# Side-chain replacements in a nanobody against Hoch_6869

The target is the bacterial nucleoid-associated protein Hoch_6869.

Target sequence: MSDKNMPDLGNLMNLAQKLQGDVNKLQDELSRMECEASSGGGMVTARVNGEYQVVSIAIDKNVVDPEDVGMLQDLVVAAVNQAMTKMRDTAQQEMAKLTGGINVPGMPKMF

Starting nanobody, numbered sequentially along the chain: QVQLQESGGGLVQAGGSLRLSCAASGNIRYLKTLGWYRQAPGKEREFVAAISNRGSPLYADSVKGRFTISRDNAKNTVYLQMNSLKPEDTAVYYCASISEMYWGQGTQVTVSS

This is the structural model for those sequences.
């Protein structure tokens, strides 16, 4: 009686394989995405991709001062970190939509 | 760690002036570039001004010519002189490290028309 209402092991394995395939496809799509963020009211803009590489940094020449590089350094750090956070948040949101909000063990967070 | 404490906010009429202060203490590594941000009700926090430990200022376009940022490194204090205030300058003003890792509690500035 109860066994007829239980999913068999083969069906569970098929669902797991499909989910893994969907996760792999999403990871590939996310790796091609880019996010950007700015600091200092737009003085520095960083763009990163879903592989968490910095793709570009744009710097307004008005913030470039050879006698005070500290301002530029801090602005670059801020822009890169904000862009990385945006990319991480995007990847987590898209993964949550796919998994219904269930954390997938062993999933890399570098996407 | 780092502590940032703002003061000097208040109510002022349009065209008036206020001077904000930010007293900073803690690990000097995180106090090199400090700045001001503001957040009006229902809006996102926005950059206002920053100043390096060497005294180089940076301003948002909306405040250039009206606001002046300065610092006294001996007192670890950063100042924002706000002149020609407008109702749209009404916001909570936050002192922060420019990396945005450390924030003060905020001080209210209200500019009446």
């Amino acid at each position: 009686m109860s066994d007829k209402n239980m999913p068999d092991l083969g069906n569970l394995m098929n669902l797991a394989q499909k989910l893994q395939g969907d996760v792999n496809k999403l990871q590939d799509e996310l790796s091609r995405m880019e996010c950007e963020a700015s600091s200092g009211g737009g003085m520095v803009t960083a763009r990163v991709n879903g592989e968490y590489q910095v793709v570009s940094i744009a710097i307004d020449k008005n913030v470039v001062d050879p006698e005070d590089v500290g301002m530029l350094q801090d602005l670059v750090v801020a822009a890169v970190n904000q862009a990385m956070t945006k990319m991480r948040d995007t990847a987590q949101q898209e993964m949550a939509k796919l998994t219904g909000g269930i954390n997938v063990p062993g999933m890399p967070k570098m996407f | 760690q780092v502590q940032l404490q703002e003061s000097g906010g208040g109510l002022v009429q349009a065209g008036g002036s206020l001077r904000l202060s930010c007293a900073a203490s803690g690990n000097i590594r995180y106090l090199k570039t400090l700045g001001w941000y503001r957040q009006a009700p229902g809006k996102e926090r926005e950059f206002v001004a920053a100043i390096s430990n060497r005294g180089s200022p940076l301003y948002a376009d909306s405040v250039k010519g009206r606001f002046t940022i300065s610092r006294d490194n001996a007192k670890n204090t950063v100042y924002l002189q706000m002149n020609s205030l407008k109702p749209e300058d009404t916001a909570v003003y936050y002192c922060a490290s420019i990396s945005e890792m450390y924030w003060g509690q905020g001080t209210q500035v209200t500019v009446s028309s």

All structures and binding effects here are computed predictions, not experimental measurements.

## Phenylalanine in place of Leu58, proline in place of Glu100

The binder's Leu58, in CDR2, rests against the target's Gly40, Met43 and Met71, while Glu100, in CDR3, only grazes target Gln82. The calculation disfavors replacing the pair. The variant has no reliable modelled placement, so there are no new contacts to interpret, and neither replacement can be singled out.

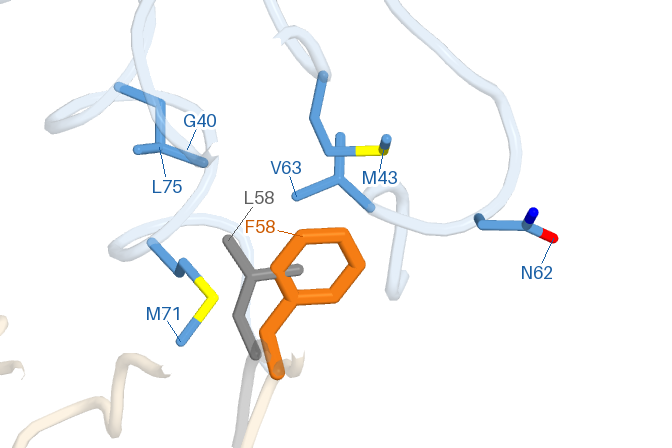
Phenylalanine (orange) in place of Leu58 (gray), with target residues including Gly40, Met43 and Met71 in blue. Throughout, dashed lines are the polar contacts of just the one model drawn; the text follows the consensus of the predictions, so the two can differ.

## Tryptophan in place of Ile51

Ile51, in the binder's CDR2, makes only glancing contact with target Met71. Tryptophan here is predicted to be tolerated, with no real gain, and is not kept. It touches Met71 just as lightly. Hydrogen bonds appear elsewhere, to target Asp74, Asp68 and Gly40, without changing the outcome. Position 51 probably contributes little directly.

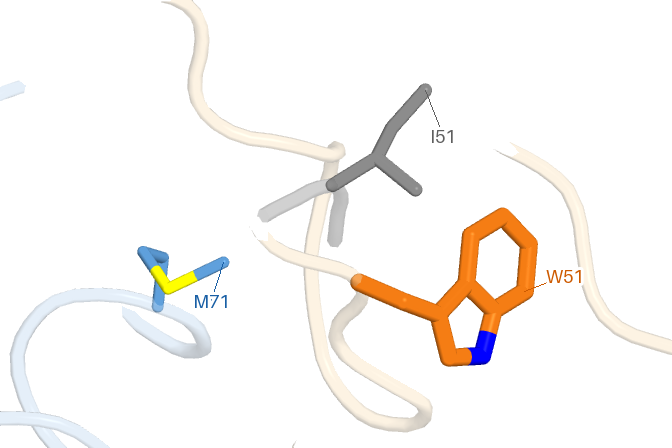
Tryptophan in place of Ile51, with target Met71.

## Tyrosine in place of Ile98

The binder's CDR3 residue Ile98 lies against Asp74 and Leu75 on a target helix. The tyrosine variant scores below the working design. Its position on the target is too uncertain to read contacts from. A long aromatic side chain may fit poorly here, but that is a guess.

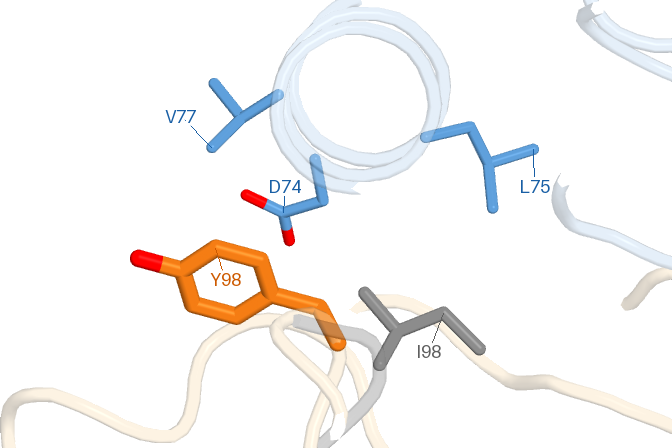
Tyrosine in place of Ile98, with target Asp74, Leu75 and Val77.

## Phenylalanine in place of Ile51

This variant returns to binder Ile51, which just brushes target Met71. The predicted effect is neutral, and isoleucine stays. The ring also hardly reaches Met71. The binder gains hydrogen bonds to target Asp68, Gln73 and Asp74 while losing some packing on Met71 and Gly41. As with tryptophan, extra bulk seems to find nothing useful to touch.

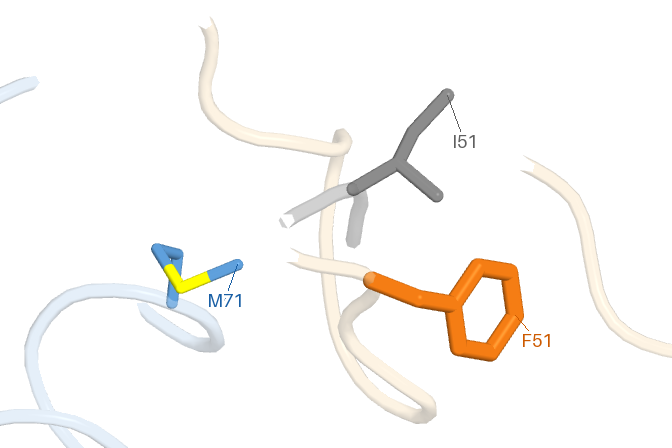
Phenylalanine in place of Ile51, with target Met71.

## Alanine in place of Ser99

Ser99, in the binder's CDR3, has only a faint contact with target Ala78. Alanine is favored by the calculation and enters the working design. It sits against target Asp74 and Val77, and binder Met101 now meets target Gln82. A plain methyl group probably suits the nonpolar Val77 better than a hydroxyl, which is costly to bury without a partner.

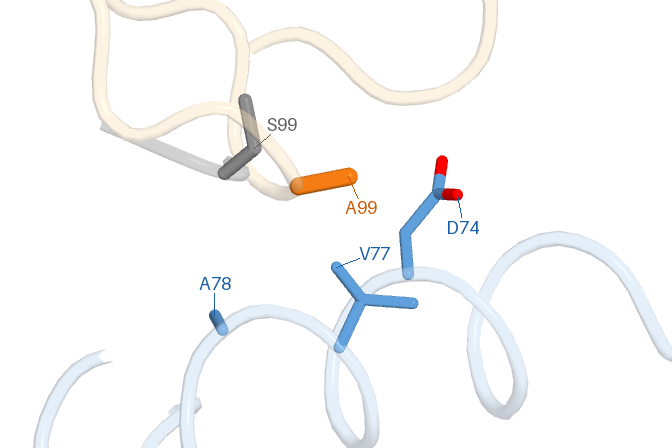
Alanine in place of Ser99, with target Asp74, Val77 and Ala78.

## Lysine in place of Arg54, threonine in place of Pro57

In the binder's CDR2, Arg54 hydrogen-bonds to the backbone of target Glu67 and leans on Asp68, while Pro57 skims target Met71. The pair is predicted to be advantageous, and both replacements are carried forward.

Lys54 repeats arginine's contacts and keeps a positive charge beside this acidic loop. Thr57 remains peripheral, and binder Ala50 loses its contact with Met71. The contacts do not explain the gain, and the credit cannot be divided.

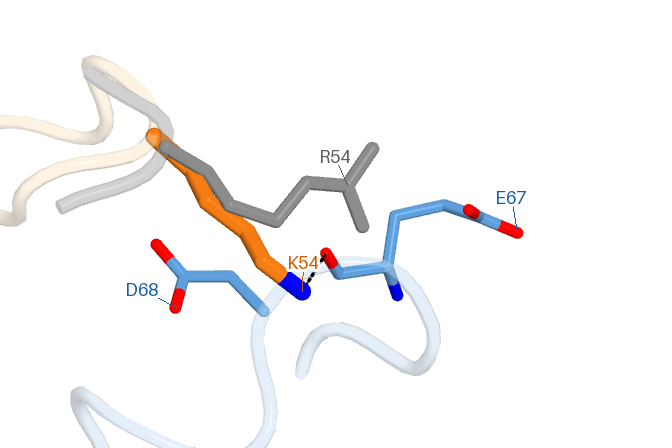
Lysine in place of Arg54, with target Glu67 and Asp68.

## Glycine in place of Glu100

In the working design, binder Glu100 now lies against target Gln82 and hydrogen-bonds to it. The glycine variant scores level with that design and is not adopted. Gly100 has no lasting contact with the target, so the Gln82 bond appears dispensable, as polar contacts that compete with water often are.

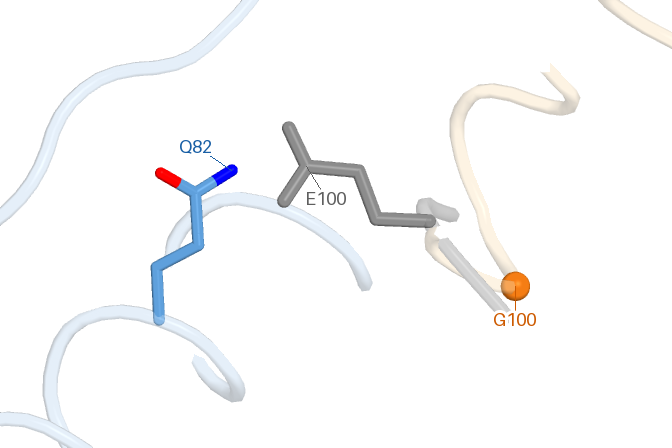
Glycine in place of Glu100, with target Gln82.

## Arginine in place of Ser52

The binder's CDR2 residue Ser52 hydrogen-bonds to target Asp68 and nestles against Met71. The predicted effect of arginine is strongly negative.

Arg52 lies along target Gly70 and Met71 and forms a salt bridge with Asp74, but the Asp68 bond is gone. Binder Lys32 loses its own salt bridge to Asp74, Thr33 its backbone hydrogen bond to that residue, and Lys54 its packing on Asp68. The long side chain seems to win one charge pair by disrupting several existing interactions.

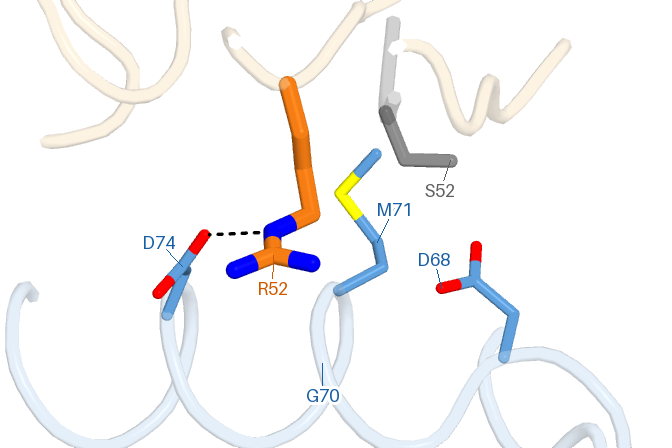
Arginine in place of Ser52, with target Asp68, Gly70, Met71 and Asp74.

## Serine in place of Arg29

Arg29, in the binder's CDR1, makes no consistent contact with the target. Serine scores above the working design and is carried forward. It does not engage the target either, although binder Lys32 gains packing on target Gly70 and Thr33 loses packing on Met71. The benefit may be indirect, through how CDR1 settles, but the contacts leave the cause open.

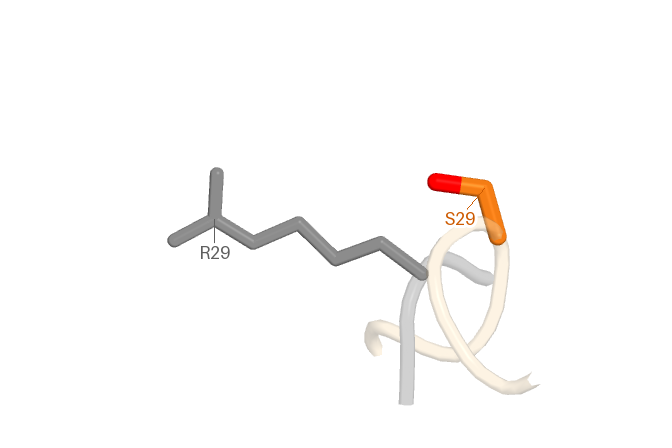
Serine in place of Arg29, with the old binder laid onto the new pose and no target residue near enough to draw.

## Glycine in place of Lys32

Binder Lys32, also in CDR1, stretches across target Gly70 and Asp74 and forms a salt bridge with the latter. Glycine is predicted to be damaging. It retains only a trace of contact with Asp74, and packing on target Met71, Leu75 and Gln82 is reshuffled. The likely cost is the missing charge pair, along with the packing that lysine's chain supplies.

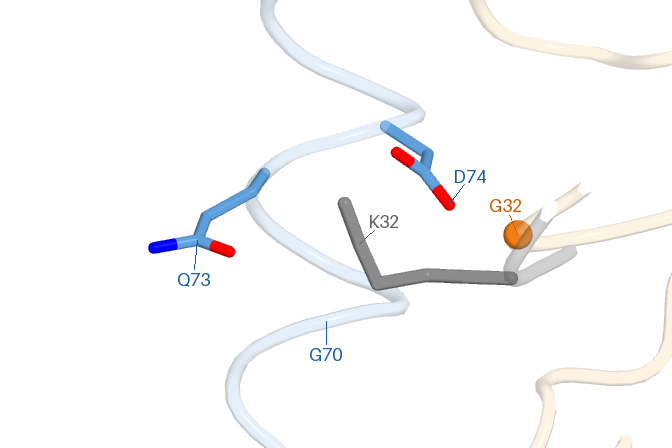
Glycine in place of Lys32, with target Gly70, Gln73 and Asp74.

## Serine in place of Ala99

This replacement restores the starting residue where binder Ala99 meets target Asp74 and Val77. The calculation disfavors it, so alanine stays. Ser99 still touches Val77 but no longer Asp74, and binder Lys32 loses both its packing and its salt bridge there. Alanine's advantage thus holds in a second background, perhaps because it helps seat neighboring residues on the helix.

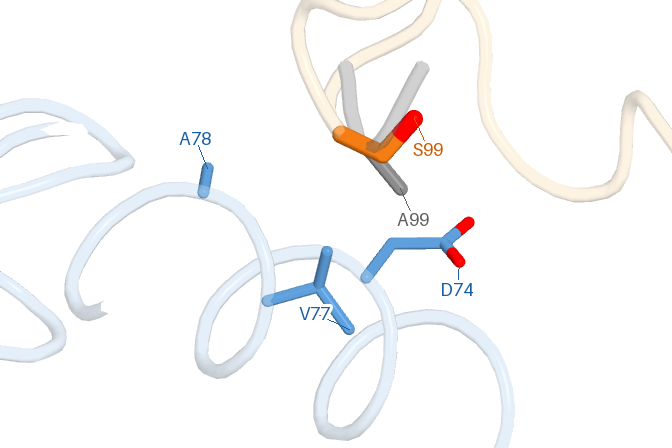
Serine in place of Ala99, with target Asp74, Val77 and Ala78.

## Threonine in place of Ser52

Binder Ser52 offers a hydroxyl to target Asp68 and sits against Met71. Threonine is predicted to be tolerated, without an advantage, and serine is retained. Thr52 preserves both interactions and adds packing on Asp68, while other nonpolar contacts come and go. Keeping a hydroxyl on a short side chain probably explains why it fares so differently from arginine.

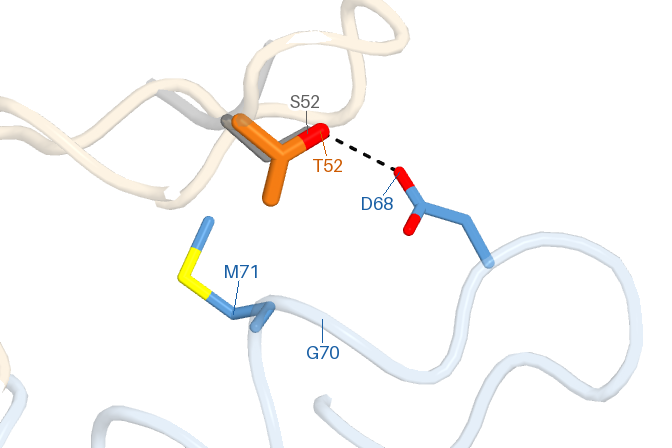
Threonine in place of Ser52, with target Asp68, Gly70 and Met71.

## Isoleucine in place of Ala99

The methyl group of binder Ala99 fits against target Asp74 and Val77. With isoleucine, the predicted effect is negative. Ile99 touches the same residues, and the binder even gains hydrogen bonds to target Gln73 and Gln82 and packing on Leu75, so the contacts do not account for the decline. Taken with serine, the result suggests a site that prefers something both nonpolar and small.

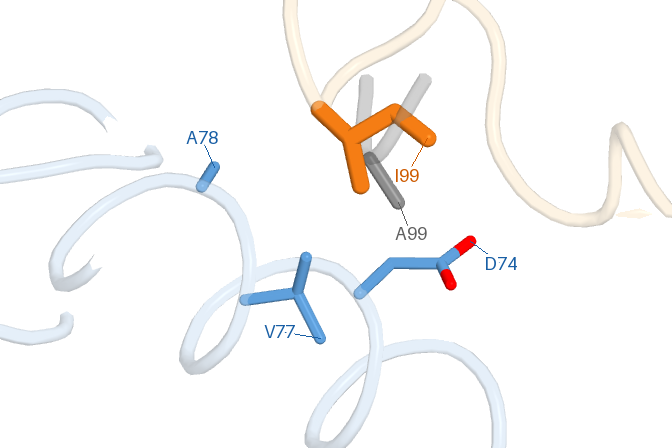
Isoleucine in place of Ala99, with target Asp74, Val77 and Ala78.

## Glycine in place of Lys32, threonine in place of Ser52

Binder Lys32 covers target Gly70 and pairs with Asp74, while Ser52 bonds to Asp68 and touches Met71. This combination scores far below the working design.

The binder shifts on the target. Gly32 loses contact, and Thr52 lies against Met71 and Asp74 without the Asp68 hydrogen bond. Binder Thr33 also loses its backbone bond to Asp74. The drop exceeds that from glycine alone, suggesting that threonine is tolerated only while Lys32 helps hold the binder in position.

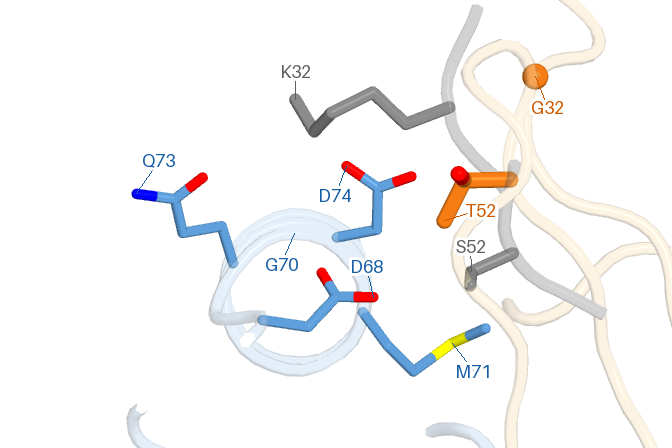
Threonine in place of Ser52 and glycine in place of Lys32, with target Asp68, Gly70, Met71 and Asp74.

## Isoleucine in place of Ser56, phenylalanine in place of Leu58

In the binder's CDR2, Ser56 hydrogen-bonds to target Asp68 and touches Met71, and Leu58 now rests on target Gly40, Met43 and Leu75. The pair is strongly disfavored by the calculation.

Ile56 still reaches Asp68 and Met71 but has no hydroxyl to donate, and Phe58 keeps only Met43. A nonpolar group beside a carboxylate and a poorly fitting ring are both plausible costs, and this variant cannot separate them.

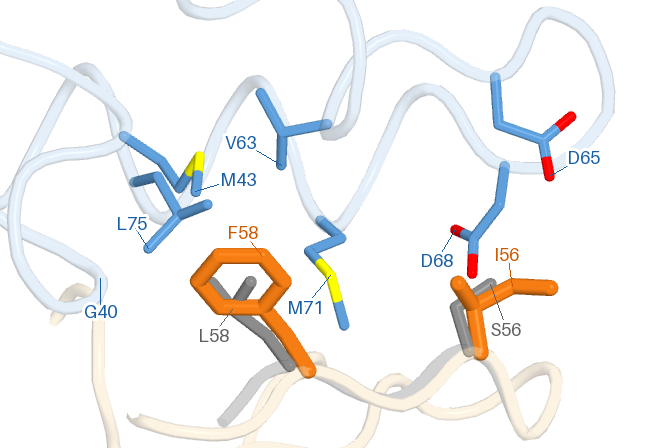
Phenylalanine in place of Leu58 and isoleucine in place of Ser56, with target Gly40, Met43, Asp68, Met71 and Leu75.

## Leucine in place of Thr57

Binder Thr57 lies between those two CDR2 positions and only brushes target Met71. The calculation neither favors nor disfavors leucine, so threonine remains. Leu57 has the same marginal contact, which suggests that this side chain points largely away from the target.

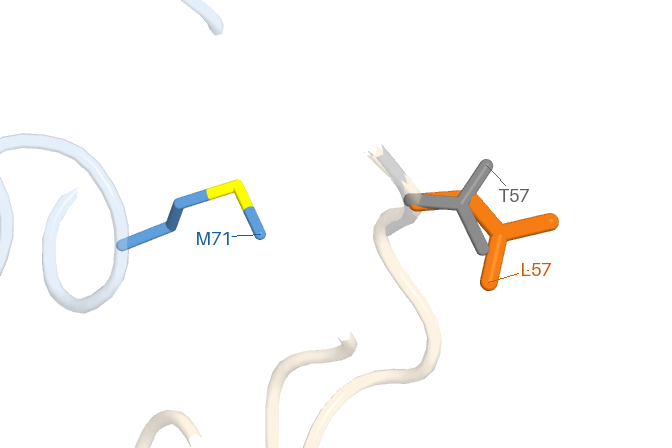
Leucine in place of Thr57, with target Met71.

## Phenylalanine in place of Leu58, serine in place of Ile98

Binder Leu58 spans target Gly40, Met43 and Leu75, and Ile98 leans on target Asp74. Together, the replacements are predicted to be severely damaging.

Phe58 again holds only Met43, while Ser98 merely grazes Asp74, Leu75 and Ala78. Binder Lys32 loses its salt bridge as well. Weaker packing at both positions is a reasonable explanation. Every variant containing Phe58 fares poorly, but each carries another replacement, so the ring's own effect is unresolved.

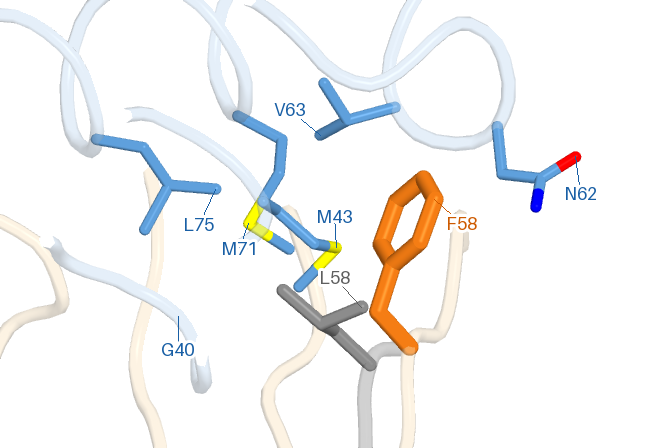
Phenylalanine in place of Leu58, with target residues including Gly40, Met43 and Leu75.

## Proline in place of Ser52

Binder Ser52 links to target Asp68 through its hydroxyl and contacts Met71. The proline variant scores far below the working design. Pro52 keeps the Met71 contact but cannot donate a hydrogen bond. Binder Lys54 loses its packing on Asp68, and Lys32 its salt bridge to Asp74. As with arginine, losing the hydroxyl seems to unsettle the wider network, and proline may also strain the loop.

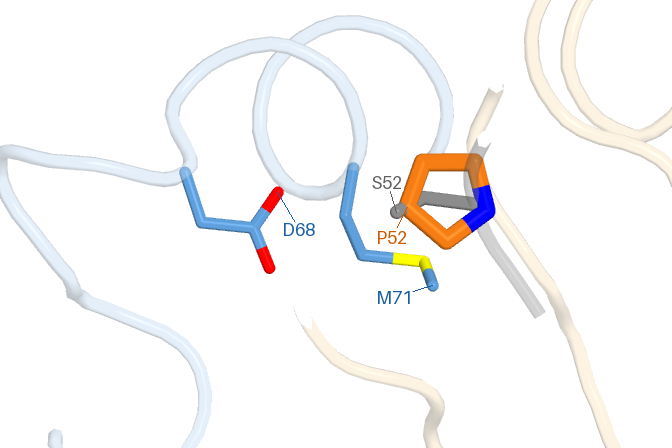
Proline in place of Ser52, with target Asp68 and Met71.

## The resulting design

The best design carries serine in place of Arg29, lysine in place of Arg54, threonine in place of Pro57 and alanine in place of Ser99. It scores far above the starting nanobody in the calculation, although confidence in its modelled interface is only moderate.

Final sequence: QVQLQESGGGLVQAGGSLRLSCAASGNISYLKTLGWYRQAPGKEREFVAAISNKGSTLYADSVKGRFTISRDNAKNTVYLQMNSLKPEDTAVYYCASIAEMYWGQGTQVTVSS

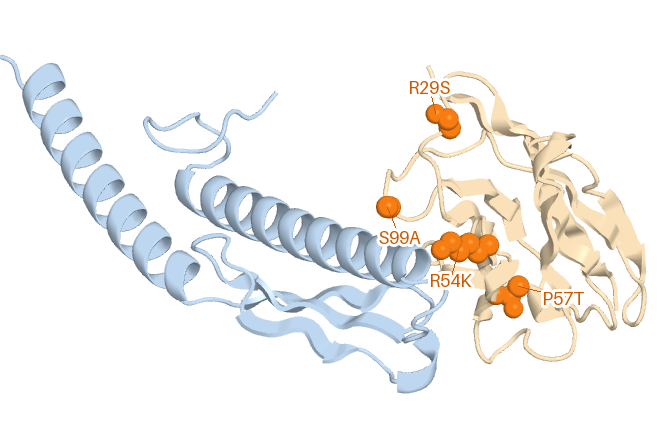
The whole final complex, with the target pale blue, the binder pale orange and side chains that differ from the start as orange spheres.

## What this target wants from a binder

The predictions favor a binder that satisfies the target's Asp68 and Asp74. For Asp68, that means short hydroxyl-bearing side chains at binder positions 52 and 56, with the evidence clearest at 52 and lysine alongside at 54. For Asp74, it means a salt bridge from Lys32 and hydrogen bonds from Thr33, though Thr33 itself is untested.

Around these anchors, the calculation prefers modest nonpolar side chains: alanine at binder position 99 against target Val77, isoleucine at 98 against Asp74, and leucine at 58 on Gly40, Met43 and Leu75. The binder's framework residue Phe47, also untested, covers target Gly40 and Gly41. Binder positions 51, 57 and 100 tolerate the single replacements tried, and serine is favored over arginine at 29 despite making no steady contact.

The predictions argue against removing Lys32, putting arginine or proline at 52, tyrosine at 98, or serine or isoleucine at 99. Phenylalanine at 58, isoleucine at 56, serine at 98 and proline at 100 are suspect, but only from paired replacements. Added contacts alone are a poor guide here, and preserving the network around both target aspartates appears to matter more.